# Side-chain replacements in a minibinder against MtrA

The target was the bacterial DNA-binding response regulator MtrA.

Target sequence: MAKKRIFVADDQEEVLSLLKDFLTGEGFEVMVSKESKNVLRLIRSFKPNLILLDLLMPDLGGFDVCEILNNEPQTRGIPIIVISGLSAPEDIKKSYRLGVVDYLVKPFSLPDMLAKINKAICNKETPF

Starting binder sequence: MERRYTFRIRLFFPDGPRNLRLRFRGRDEEEAARRLVRFLIRYGHSFRVSSPDGREPAEVEQQ

Computed backbone of the complex, before any changes:
Amino acid sequence: MAKKRIFVADDQEEVLSLLKDFLTGEGFEVMVSKESKNVLRLIRSFKPNLILLDLLMPDLGGFDVCEILNNEPQTRGIPIIVISGLSAPEDIKKSYRLGVVDYLVKPFSLPDMLAKINKAICNKETPF
Amino acid sequence: MERRYTFRIRLFFPDGPRNLRLRFRGRDEEEAARRLVRFLIRYGHSFRVSSPDGREPAEVEQQ
Repeated sequence: MAKKRIFVADDQEEVLSLLKDFLTGEGFEVMVSKESKNVLRLIRSFKPNLILLDLLMPDLGGFDVCEILNNEPQTRGIPIIVISGLSAPEDIKKSYRLGVVDYLVKPFSLPDMLAKINKAICNKETPF
Repeated sequence: MERRYTFRIRLFFPDGPRNLRLRFRGRDEEEAARRLVRFLIRYGHSFRVSSPDGREPAEVEQQ
């Protein structure tokens, strides 16, 4: 059975270290990026089944990245879960308007994150 | 100059433990360990940390 691929973009090395090791141990293939300038290129080449995206990375328009990914044929349909320190209802609502499927406010529970990942991947494979 | 230190940790979840190796930066191992502990407390996990040289770290539980 092929491993599902998860891409994580976040400027906090501690978050990347935690998520890479935890999700790899859960059976996923994981690519992480600290560098905002490479996010779109890496997503296109890695072809993930799910994206965890931090909206607050320096020099990355996280909302713009969501819009680009949802408009390109190659990446449209890959579920995006936002992980962010932003907890204002307006930022959350904006993310969902741009097609994000779920939102995790930092600091988040790893079991909750895993449940959201599995749900997003399952819904993609069995759309309504 | 900061160096990257690797810590073996065990996270305790209701459905069982997970063993992880996490890398944290610090000027020395003690500083990196303090950053690791603060980070894991923020994320609300009960954990035990062990160093590669066999030193027994403090265990911290989420309330």

All structures and binding outcomes described here were computed, and none was measured in an experiment.

## Strand 2, helix 1 and their neighbours

Round 1 applied R18→E + N19→Y to strand 2 of the starting binder, the first baseline. R18 had formed a salt bridge with target E26, while N19 only grazed target D21. The variant was a far poorer predicted binder and could not be placed reliably. Repulsion between the new glutamate and E26 was a plausible cause, although the tyrosine may have contributed.

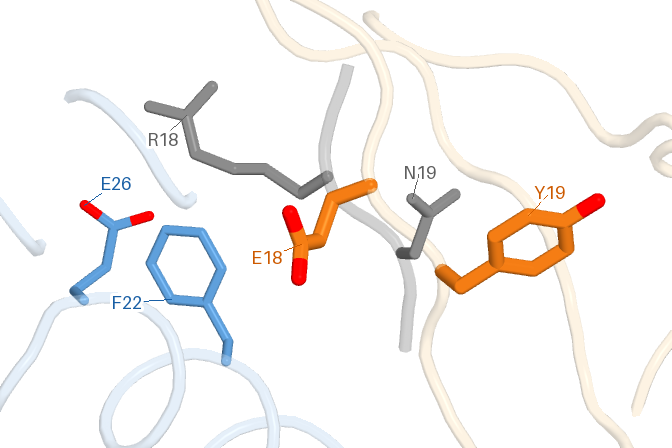
R18→E + N19→Y laid onto the baseline pose near target F22 and E26, with old side chains gray, new ones orange and target residues blue. In every panel, a dashed line is a polar contact in that particular model; some don't hold up in repeat predictions, and the text doesn't count them.

Round 2 made F39→Y + Y43→F in helix 1, where F39 had rested against target E14, V15 and L18, and Y43 against target P107 and F108. A much poorer predicted binder resulted, with no dependable pose. One ring gained a hydroxyl and the other lost one, and this round could not separate the effects.

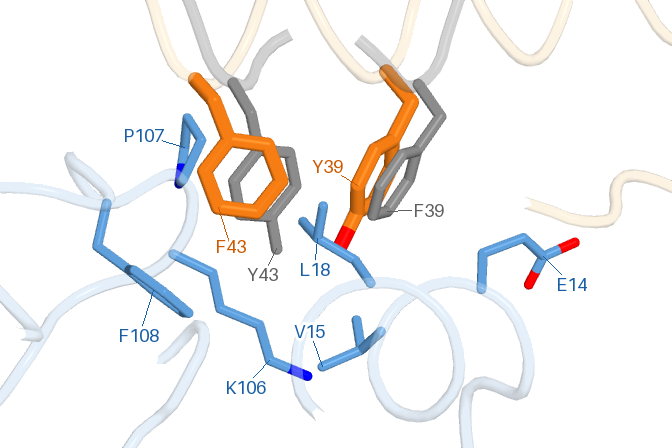
F39→Y + Y43→F beside target E14, V15, L18, P107 and F108.

Round 3 combined F39→D + E56→A, replacing the same phenylalanine and a loop residue without stable target contacts. This was a far poorer predicted binder, and its placement was uncertain. Aspartate probably suited neither the nonpolar V15 and L18 of the target nor its acidic E14.

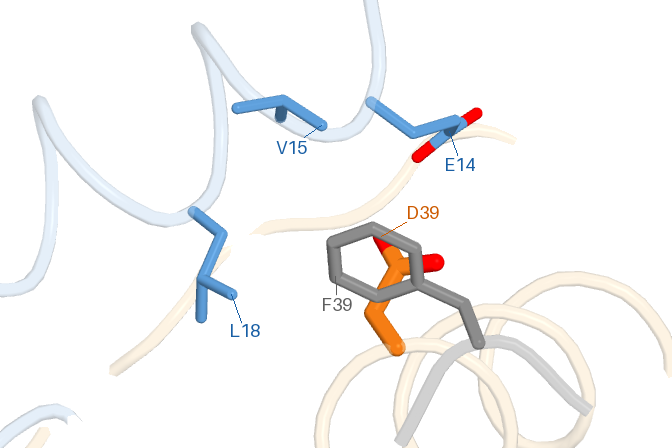
F39→D beside target E14, V15 and L18.

Round 4 introduced R4→N + L22→Q. R4, in strand 1, had formed a salt bridge with target E13, and L22, in strand 2, had lain against target L18. The variant was a comparable predicted binder and was not kept. Q22 contacted target S17 and L18, hydrogen bonding to both backbones and to the serine side chain. N4 made no lasting contact, and both the R25 salt bridge to target E13 and the R23 backbone hydrogen bond to target S17 disappeared. Gains and losses may have cancelled.

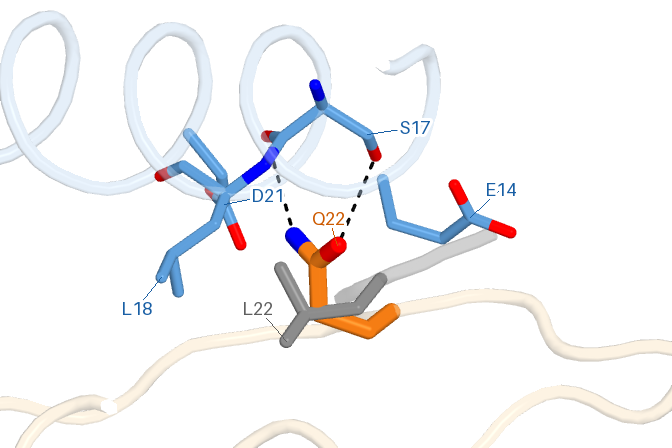
L22→Q among target E14, S17, L18 and D21.

Round 5 replaced the same partners of target E13 and L18 through R4→M + L22→S. The outcome was a poorer predicted binder with no reliable pose. Methionine could not form the salt bridge, and serine was perhaps too short to compensate as glutamine seemed to.

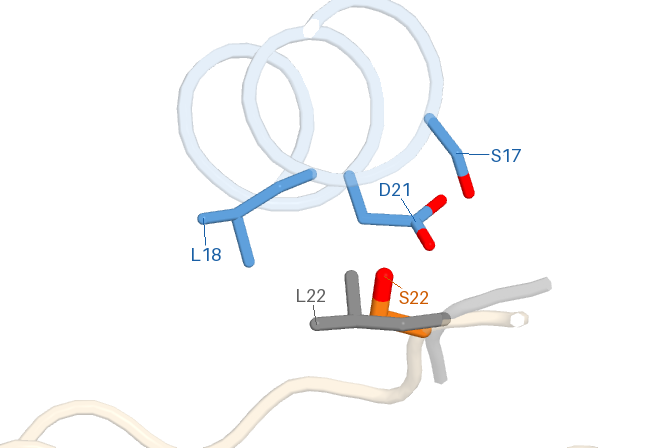
L22→S near target S17, L18 and D21.

Round 6 tested F39→Y alone, at the contact with target E14, V15 and L18. It gave a far poorer predicted binder, whose position was unresolved. The added hydroxyl probably crowded the site or was buried without a partner, and it could have accounted for the loss in round 2.

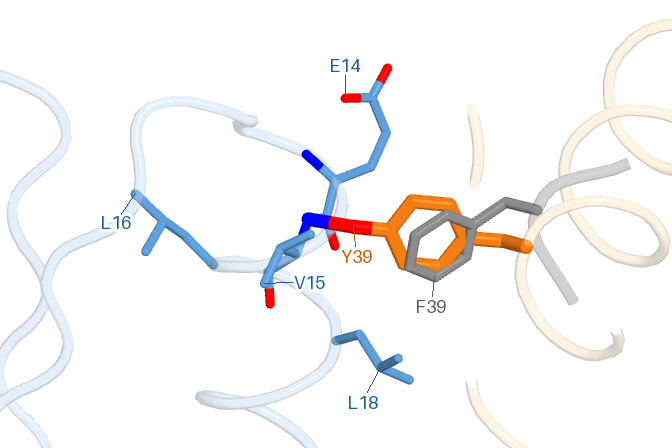
F39→Y beside target E14, V15, L16 and L18.

## The loop facing target L110

Round 7 made H45→L in the loop after helix 1, where histidine had touched target L110. The variant was a far better predicted binder and became the baseline. L45 retained that contact and also reached target L18, suggesting that a nonpolar side chain fitted these two leucines better than the polar histidine ring.

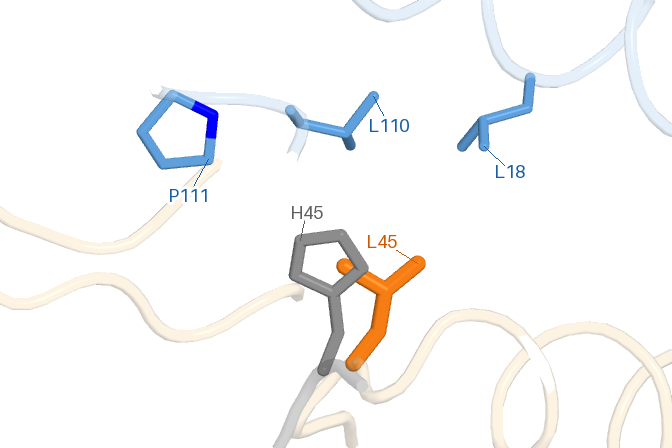
H45→L with target L18, L110 and P111.

## The strand and helix along target E14 to E26

In round 8, F24→Y altered a strand 2 ring that had leaned on target E14. This produced a much poorer predicted binder. Y24 nevertheless kept the contact and added a hydrogen bond to the E14 backbone, so the contacts did not explain the loss.

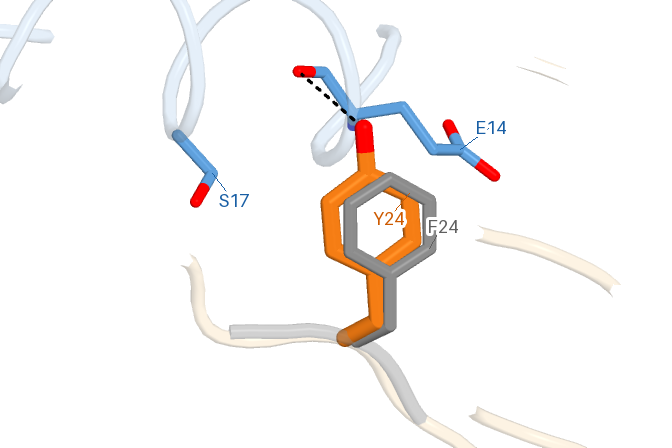
F24→Y next to target E14 and S17.

Round 9 applied R18→N + L20→I to strand 2, where R18 had paired with target E26 and L20 had sat against target D21 and F22. The variant was a far poorer predicted binder and lacked a trustworthy pose. The lost positive charge, the branching of isoleucine close to the backbone, or both could have been responsible.

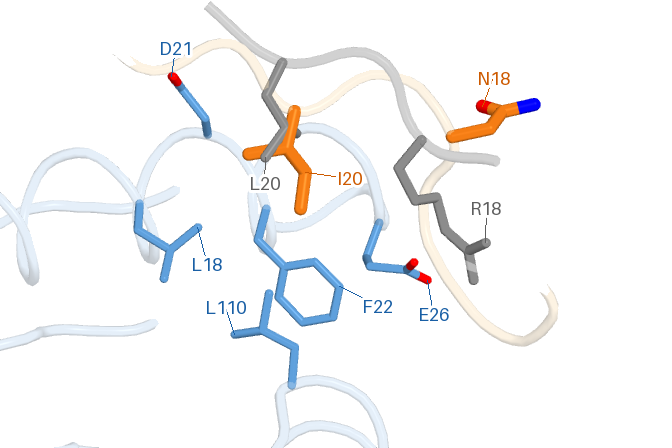
R18→N + L20→I near target D21, F22 and E26.

Round 10 joined L20→Y + R42→F, changing that same leucine and a helix 1 arginine that had brushed target Q12 and P107. It too yielded a far poorer predicted binder with no settled placement. Tyrosine may have been too bulky beside target D21 and F22, but neither replacement was tested alone.

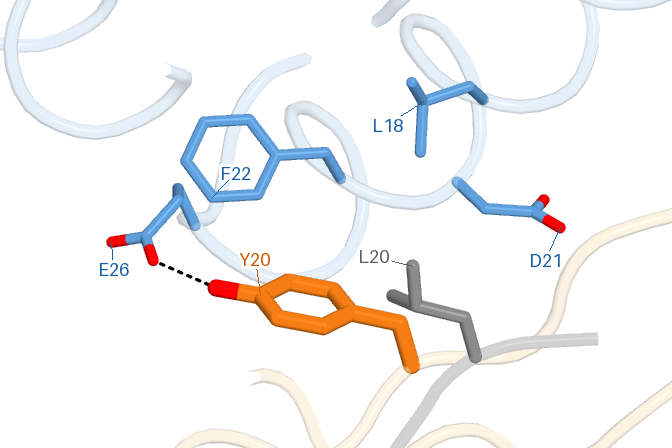
L20→Y near target L18, D21, F22 and E26.

Round 11 repeated F39→Y, opposite target E14, V15 and L18, now with L45 in the binder. Once more the variant was a much poorer predicted binder that could not be positioned reliably. The loop leucine apparently did not make the hydroxyl tolerable.

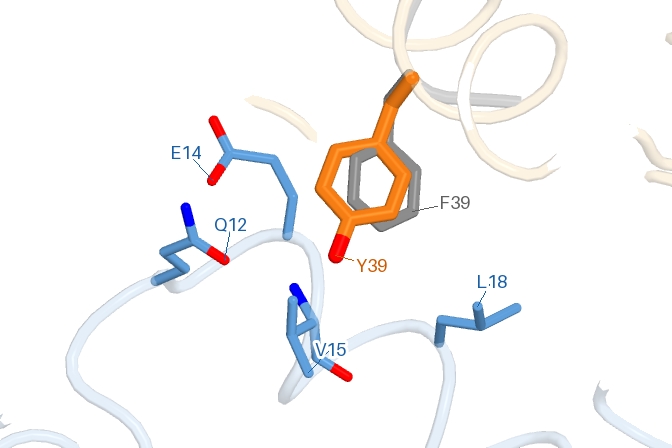
F39→Y laid onto the baseline pose beside target Q12, E14, V15 and L18.

Round 12 used Y43→L to replace the helix 1 ring lying against target P107 and F108. A far poorer predicted binder emerged, with an uncertain pose. Aromatic rings often pack well against proline and phenylalanine, and leucine probably lacked the necessary reach and flat surface.

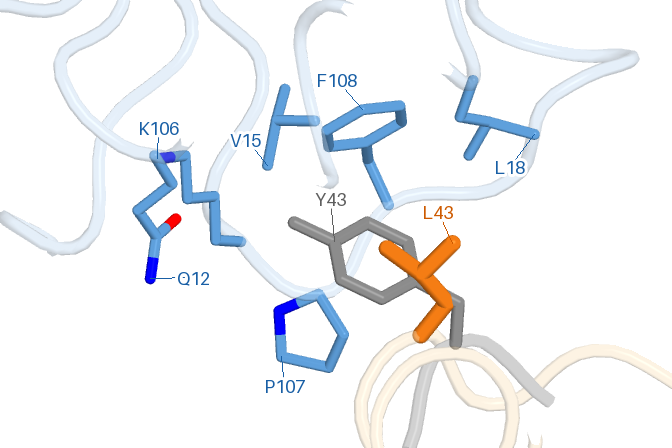
Y43→L near target K106, P107 and F108.

Round 13 combined I9→V + F39→L. I9, in strand 1, had no stable target contact, whereas F39 had met target E14, V15 and L18. The variant was a better predicted binder, and both replacements entered the baseline. V9 remained off the interface, and L39 touched E14 and L18 but not V15, so no new contact accounted for the gain.

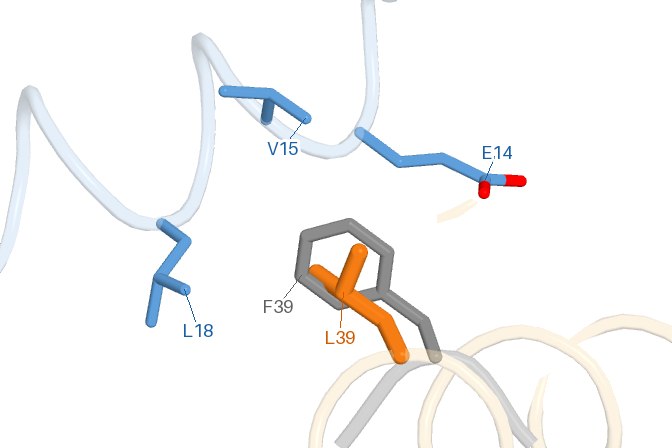
F39→L beside target E14, V15 and L18.

Round 14 made the reversal L39→F at the contact with target E14 and L18, leaving V9 in place. The result was about as good a predicted binder, and the baseline kept L39. Phenylalanine regained the contact with target V15. Since either residue served, the preceding gain probably came from I9→V, perhaps through packing within the binder.

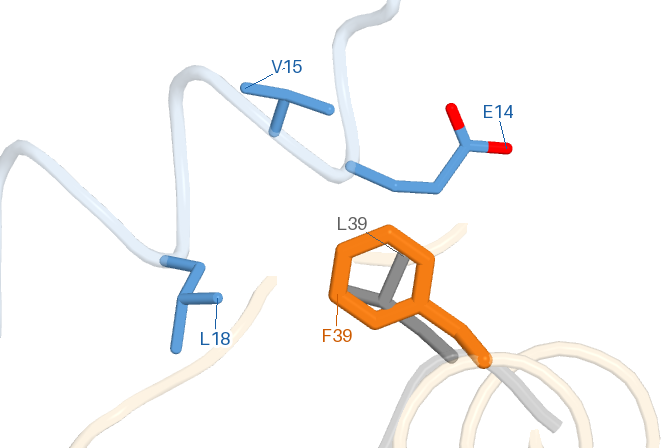
L39→F beside target E14, V15 and L18.

## The periphery and the contact with target E14

Round 15 introduced P57→L + E61→R, in strand 4 and a loop respectively, where neither residue had consistently touched the target. The pair gave a better predicted binder and was carried forward. Neither new residue made a stable target contact. An indirect effect was possible, since removing proline can regularize a strand and added positive charge may suit an acidic target surface, but the two were not separated.

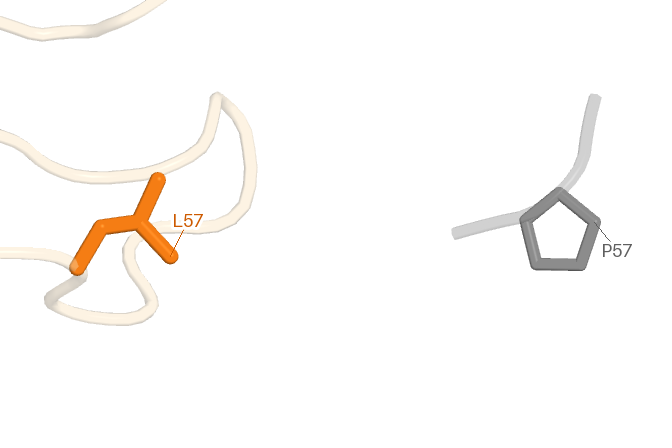
P57→L, with the previous binder laid onto the new pose and no target residue close enough to draw.

Round 16 made F24→K at the strand 2 ring resting on target E14. The variant was a far poorer predicted binder, without a dependable pose. Although lysine could in principle have paired with the glutamate, this result and round 8 suggested a preference for a wholly nonpolar ring against the carbon atoms of E14.

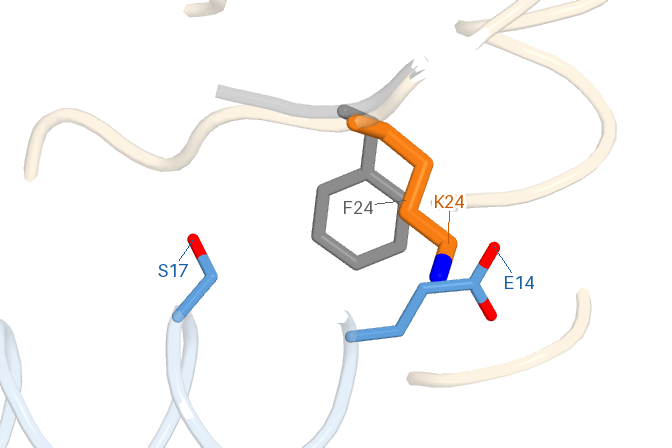
F24→K laid onto the baseline pose near target E14 and S17.

## The interface as a whole

The best design came from round 15 and carried I9→V + F39→L + H45→L + P57→L + E61→R. It was a far better predicted binder than the starting design, and its interface was modelled with confidence.

Final binder sequence: MERRYTFRVRLFFPDGPRNLRLRFRGRDEEEAARRLVRLLIRYGLSFRVSSPDGRELAEVRQQ

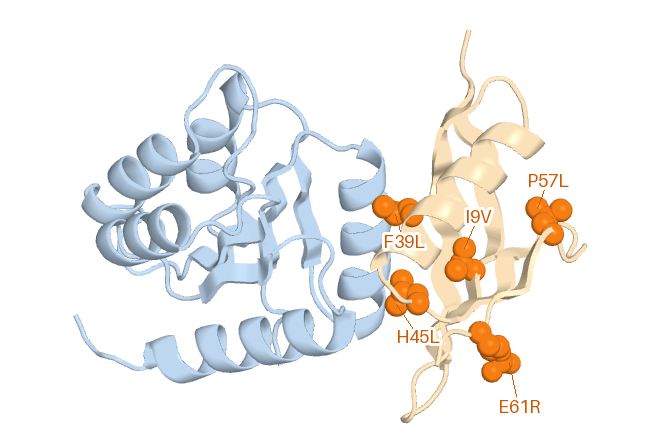
The final complex, with the target pale blue, the binder pale orange and side chains that differ from the start as orange spheres.

The predictions favored a binder that laid strand 2 along the target helix, with backbone hydrogen bonds from R21 and R23 to target D21 and S17. Nonpolar side chains covered the adjoining surface: F13 on target F22, L110 and P111, L20 on target F22, L22 on target L18, and F24 on target E14. Binder position 39 accepted leucine or phenylalanine, position 43 favored its aromatic ring over leucine against target P107 and F108, and leucine at position 45, beside target L110, gave the clearest single gain. Arginines met the acidic edges, with R4 and R25 at target E13 and R18 at target E26.

The predictions disfavored tyrosine at binder positions 24 and 39 and lysine at 24. Aspartate at 39, serine at 22, and replacement of R18 or L20 also fared poorly, although only paired replacements tested them. Glutamine at 22 was tolerated in a variant where it formed hydrogen bonds. Away from the interface, the predictions supported retaining V9 and the combination of L57 and R61.